The target was a DUF2141 domain-containing protein from Cyclobacteriaceae. Its binding site consisted of a long loop with exposed hydrophobic side chains, a neighbouring patch of strands, and the loops around them.

Target sequence: MKTTIVLLLMALLFAADQSSSKLTLKVTGVRNDKGVVRALLFKGETGFPDDPAKAIRNASVKISGTQAEIVFDDIQPGTYAISVFHDSENSGKLRTNFLGIPRDGYGFSNNSMGTFGPPSFKDASFQITAGQNTHIIKLRH

Starting minibinder, 76 residues: SEEALRRAERMVELGIRAIDEEDAGPNAPEYRRRLARLLREVRSGSRSLEAITREFEEIRRIFRRLFRFFNPDAEQ

All structures were generated by modelling, and all effects on binding were computed from them, not measured.

In the starting design, binder helices 1 and 3 gathered around target F98, L99 and I101 on the long loop. After helix 3, binder F67 met target I101 and P102, F69 lay against P49, D50 and P118, and F70 reached the strands. Each variant was made from, and compared with, the best design so far, termed the incumbent.

## Variant 1: A18S+L66Q

Computed binding went up with A18S+L66Q, which became the incumbent. On helix 1, S18 kept alanine's backbone hydrogen bond to target N97 and its contact with L99. On helix 3, Q66 still met target F116 and also reached G117. Polar side chains may have suited these loop edges, but neither edit was tested alone.

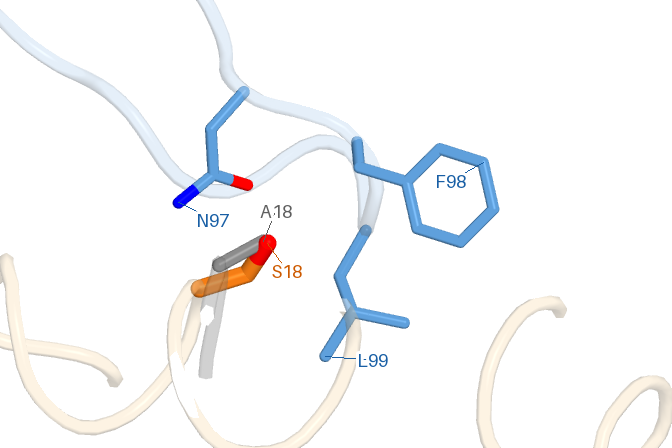
A18S beside target N97, F98 and L99, with the old side chain gray, the new one orange and target residues blue. These views use one predicted model apiece and draw its polar contacts as dashes; the discussion ignores those that don't recur across predictions.

## Variant 2: D23T+F63W

D23T+F63W was predicted to be strongly deleterious. Binder loop residue D23 had formed a backbone hydrogen bond with target H141, while F63 on helix 3 had rested against target L99 and I101. The variant could not be placed reliably on the target. Tryptophan may have been too bulky, although the threonine could also have contributed.

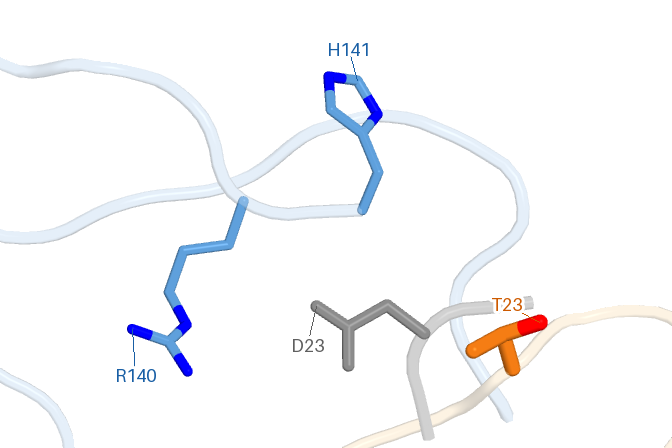
D23T beside target R140 and H141.

## Variant 3: L35A+F63E

With L35A+F63E, computed binding went down sharply, and no dependable complex emerged. L35 on helix 2 had made no consistent target contact, though shortening it could have loosened the binder's fold. Glutamate at 63 would have put a charge against target L99 and I101, a probable mismatch for those hydrophobic side chains.

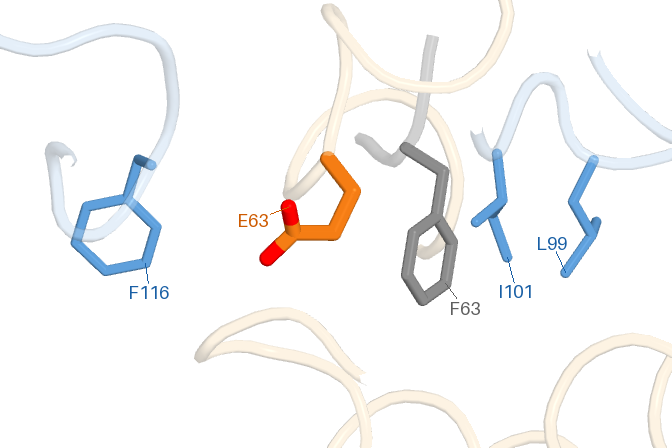
F63E overlaid on the earlier pose, with target L99, I101 and F116.

## Variant 4: F63N+F69Y+F70I

F63N+F69Y+F70I caused a large drop in computed binding and left the binder's placement uncertain. Besides the ring facing target L99 and I101, it altered two binder loop phenylalanines that had shared target Y106 and F108. Loss of aromatic packing was a plausible cause, but the three effects could not be separated.

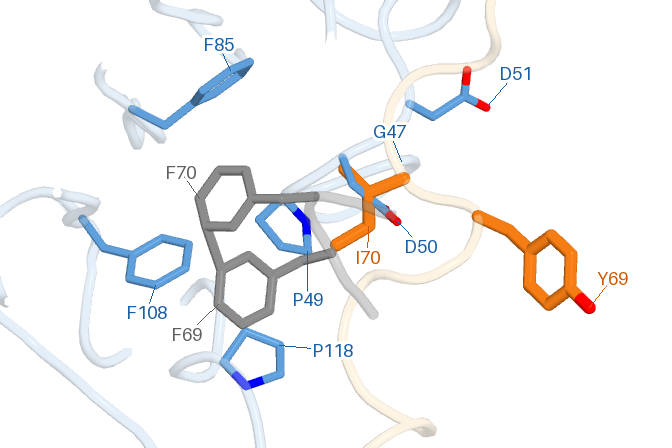
F69Y+F70I overlaid on the earlier pose, with target residues including P49, D50, F85, F108 and P118.

## Variant 5: A24L+L35F

Computed binding fell steeply with A24L+L35F. Both larger side chains found new partners: L24 added target F116 to I101, and F35 reached target L99. However, binder S18 and I19 lost their contacts with L99, suggesting that the extra bulk disturbed the seating of helix 1.

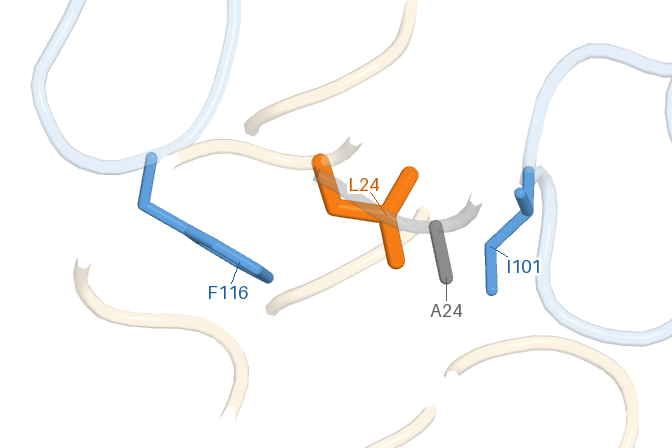
A24L beside target I101 and F116.

## Variant 6: E22R+Y31N+F63Y

E22R+Y31N+F63Y was predicted to be beneficial, and all three edits were carried forward. On helix 1, R22 retained contact with target I101 and R103, reached H141 and hydrogen-bonded to the R103 backbone, despite lying near the like charge of target R31. Binder position 31 had no lasting target contact before or after. Y63 preserved the packing against target L99 and I101, so tyrosine appeared tolerated, but the source of the gain was unresolved.

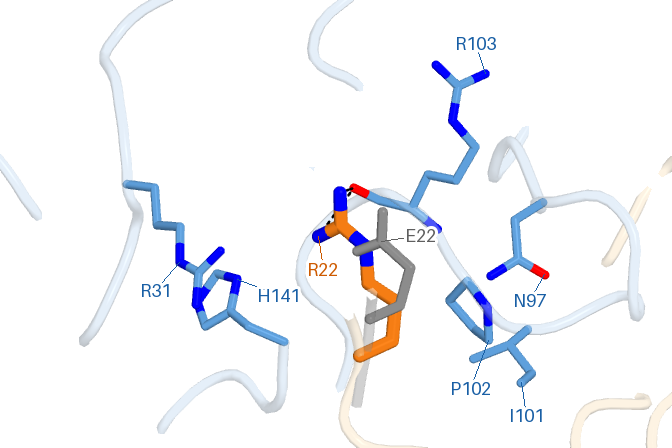
E22R among target R31, N97, I101, P102, R103 and H141.

## Variant 7: R22N+N27Q

R22N+N27Q was predicted to be roughly neutral, and the incumbent stood. N22 removed the positive charge near target R31 and exchanged the hydrogen bond to the R103 backbone for one to N97. On helix 2, Q27 lost asparagine's hydrogen bond to the target T115 backbone and its contact with F116. Gains and losses may have cancelled.

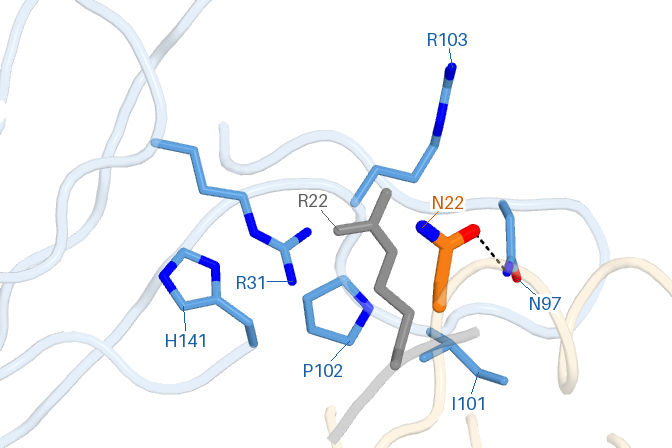
R22N among target R31, N97, I101, P102, R103 and H141.

## Variant 8: R22N+R68S

R22N+R68S raised computed binding and became the incumbent. N22 again hydrogen-bonded to target N97. In the binder loop after helix 3, S68 gave up arginine's salt bridge with target D50, while neighbouring F69 gained contacts with target M113 and P118. Relief of charge repulsion at 22 or better seating of F69 could have outweighed the lost salt bridge, though neither edit was isolated.

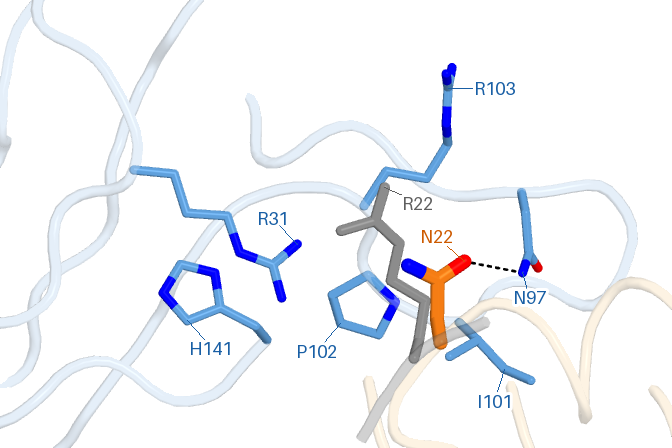
R22N with target residues including R31, N97 and R103.

## Variant 9: L35A+F56R+S68V

The prediction for L35A+F56R+S68V was strongly deleterious, with no reliable binding geometry. Binder L35 and S68 had only grazed the target, whereas F56 on helix 3 had covered target F98 and L99. Replacing that ring with a charged side chain was the most evident liability, although the other edits may have added to it.

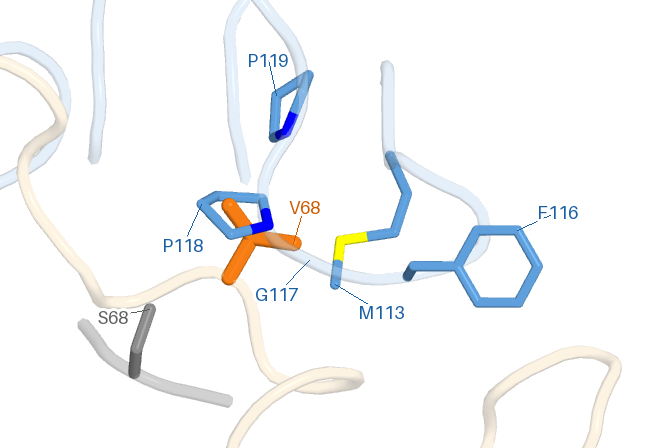
S68V overlaid on the earlier pose, with target M113, F116, G117, P118 and P119.

## Variant 10: Y63D+P72E

Y63D+P72E sent computed binding far down, and the model found no convincing placement. Binder Y63 had lain against target L99 and I101, and loop residue P72 against target K93. Although glutamate could in principle pair with that lysine, a short, charged aspartate was probably a poor substitute for the ring at 63.

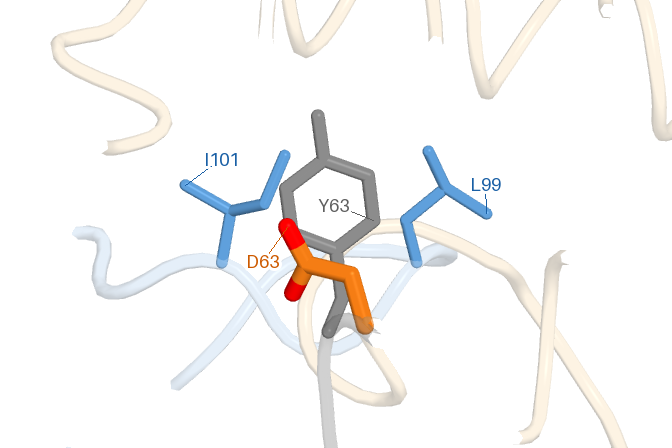
Y63D overlaid on the earlier pose, with target L99 and I101.

## Variant 11: N27Q+R54A

Computed binding went down with N27Q+R54A. Glutamine, one methylene longer than asparagine, again failed to keep the hydrogen bond to the target T115 backbone and only brushed F116. Binder D23 and Q66 also lost hydrogen bonds to the target. Position 54 on helix 3 made no regular target contact in either form, but an indirect effect remained possible.

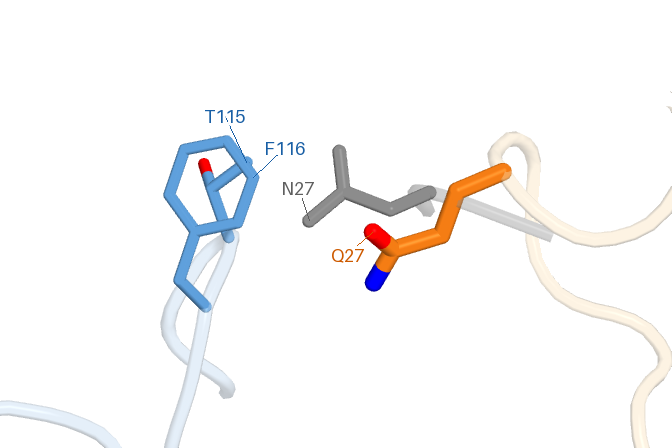
N27Q beside target T115 and F116.

## Variant 12: L5R+R54A

L5R+R54A was predicted to be deleterious. Neither position, on helices 1 and 3 respectively, engaged the target consistently before or after, so their own contacts did not explain the result. Elsewhere, binder D23 and N27 lost hydrogen bonds to target H141 and T115. R54A was shared with the previous variant but was never tested alone.

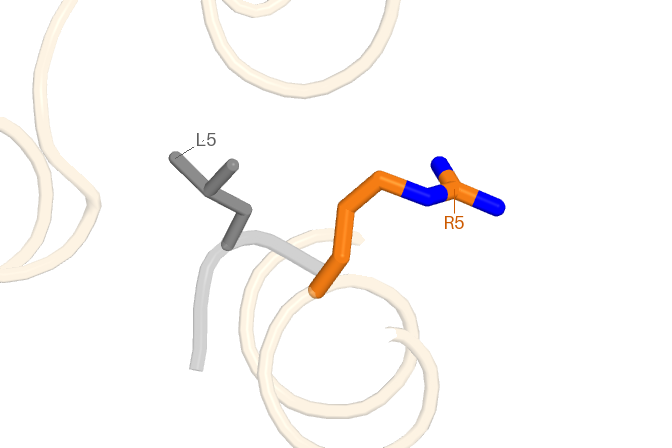
L5R, with no target residue near enough to be drawn.

## Variant 13: Q66R

The single edit Q66R increased computed binding and was carried forward. Glutamine had contacted target M113 and F116 and hydrogen-bonded to the backbone of G114 and G117, whereas arginine bonded to the T115 backbone. Binder S18 and N22 gained packing against target N97 and I101, while some contacts from binder residues 23 to 27 disappeared. The longer hydrogen-bond donor may have let the binder settle more favourably, even with fewer partners of its own.

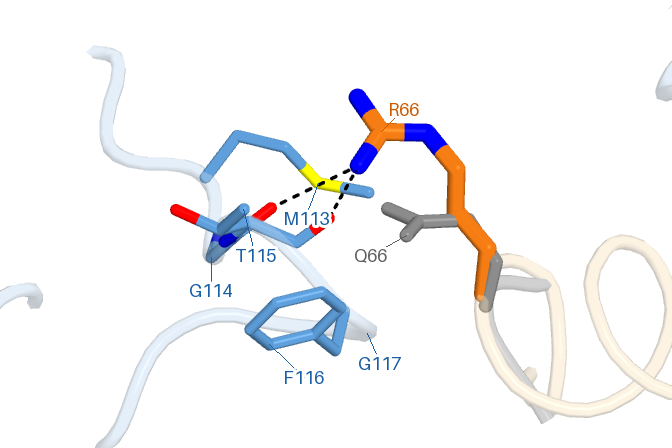
Q66R beside target M113, G114, T115, F116 and G117.

## Variant 14: G15V+A24T

A large fall in computed binding followed G15V+A24T, and the complex could not be modelled with confidence. G15 on helix 1 had sat at the margin of contact with target F98 and L99, and A24 had just reached target H141. A branched valine may have crowded the target loop where glycine left room, though the threonine's role was unknown.

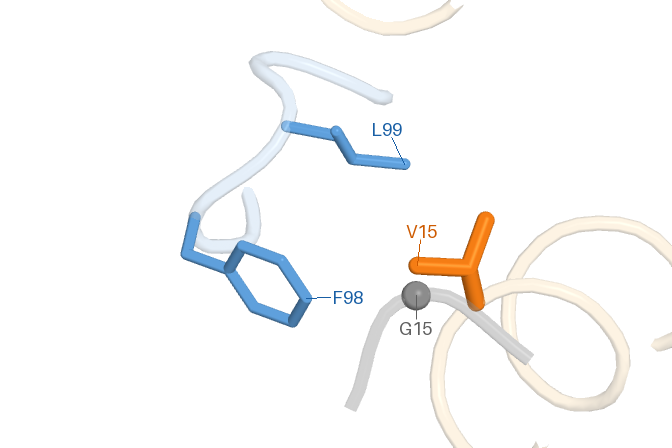
G15V beside target F98 and L99.

## Variant 15: L14E+F67G+N71R

L14E+F67G+N71R was predicted to be highly deleterious. E14 on helix 1 still met target F98, but brought a charge to its ring. G67 lost phenylalanine's packing against target I101, P102, Y106 and M113, and R71 lost asparagine's hydrogen bonds to target T96 and the L94 backbone. Both were left with glancing contacts. Any of the three edits could have been costly.

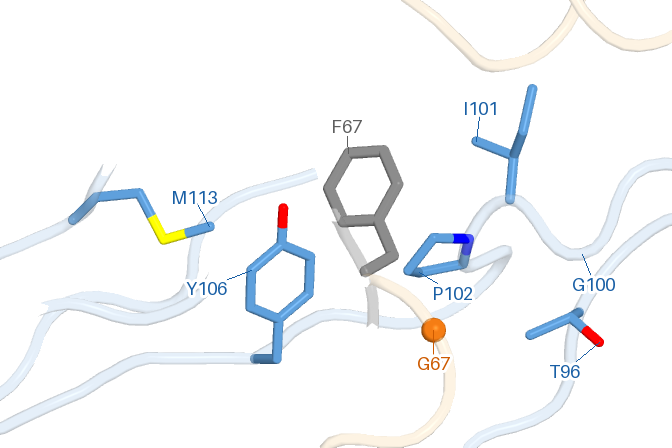
F67G among target T96, G100, I101, P102, Y106 and M113.

## Variant 16: R65I+N71G

R65I+N71G lowered computed binding. Position 65 on helix 3 only skimmed target F116, G117 and P118 with either side chain. Glycine at binder loop position 71 removed the hydrogen bonds to target L94 and T96 and probably added flexibility, making it the likelier, though unproven, cause.

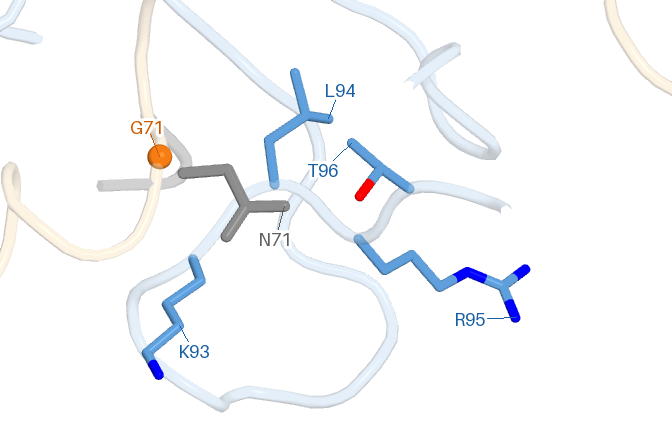
N71G beside target K93, L94, R95 and T96.

## Variant 17: L14F+Y63G

Computed binding dropped far below the incumbent's with L14F+Y63G, and no trustworthy pose was obtained. Binder L14 had contacted target F98, where a larger ring might not have fitted. Glycine at 63 removed the side chain covering target L99 and I101 and may also have destabilised helix 3.

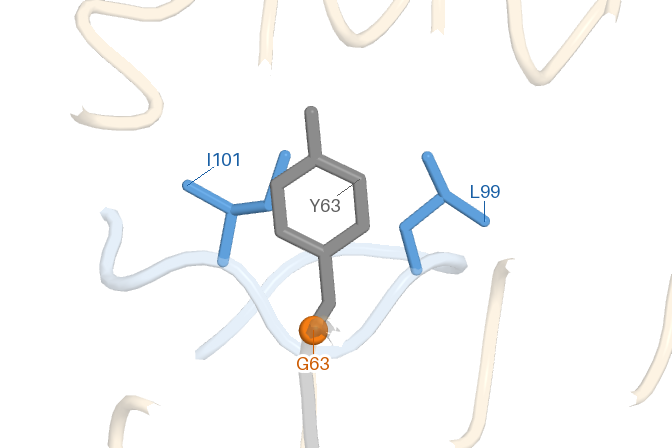
Y63G overlaid on the earlier pose, with target L99 and I101.

## Variant 18: L14M+S18N

For L14M+S18N, the predicted effect was strongly deleterious. M14 kept the contact with target F98, and N18 retained serine's contacts while adding hydrogen bonds to the target backbone at F98 and L99. These local contacts did not account for the decline. Farther away, binder F67 and F69 lost target M113, and F70 lost its backbone hydrogen bond to target D50, possibly reflecting a shift of the binder.

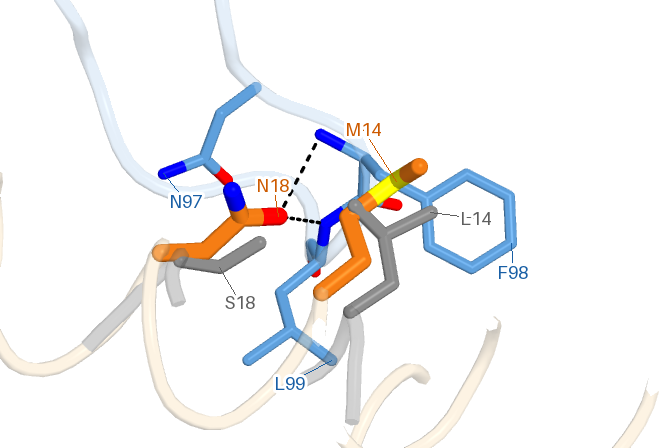
L14M+S18N beside target N97, F98 and L99.

## Variant 19: F56E

F56E alone drove computed binding sharply down. Phenylalanine had contacted both target F98 and L99, whereas glutamate reached only F98. The result suggested that this hydrophobic pair needed a nonpolar partner, consistent with the earlier variant that carried arginine at 56.

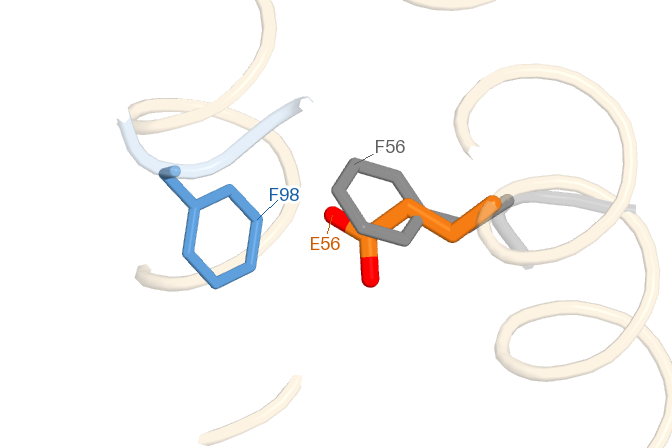
F56E beside target F98, with the old binder overlaid on the new pose.

## Final design and target preferences

Variant 13 was the best design overall, differing from the start by A18S+E22N+Y31N+F63Y+L66R+R68S. Its computed binding was far above that of the starting design, and its interface was predicted with confidence.

Final sequence: SEEALRRAERMVELGIRSIDENDAGPNAPENRRRLARLLREVRSGSRSLEAITREFEEIRRIYRRRFSFFNPDAEQ

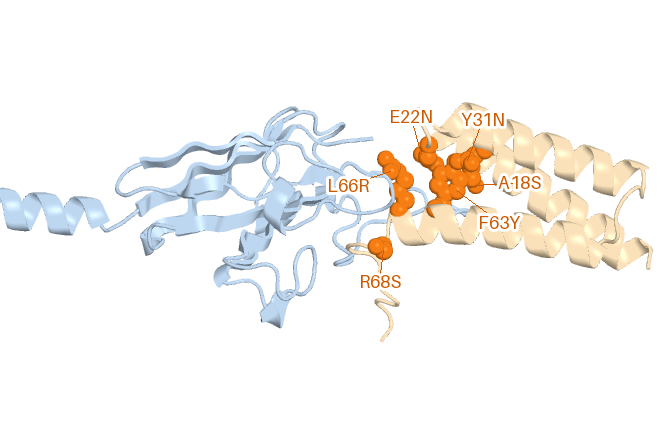
The final complex, with the target pale blue, the binder pale orange and side chains that differ from the start as orange spheres.

The predictions favoured a hydrophobic cradle for target F98, L99 and I101, formed by binder M11, L14, I19, F56 and Y63, with R60 bonding to the F98 backbone. The evidence was most direct for F56. At 63, phenylalanine and tyrosine were accommodated, while every variant with tryptophan, asparagine, glycine or an acidic residue fared far worse, always alongside other edits. A second aromatic group, binder F67, F69 and F70, covered the target's strands and adjoining loops.

Around these groups, the favoured designs used polar side chains: a small serine at 18, asparagine at 22 bonding to target N97, arginine at 66 reaching the target T115 backbone, and asparagine at 71 bonding to target L94 and T96. Of these, only the arginine's predicted benefit was isolated.

The predictions argued against placing charge in the cradle, removing its aromatic rings or those of the binder loop, and enlarging the small residues at 15, 18 and 24, although most of this evidence came from combined edits. They favoured preserving the close fit around target F98, L99 and I101 over adding contacts through extra bulk.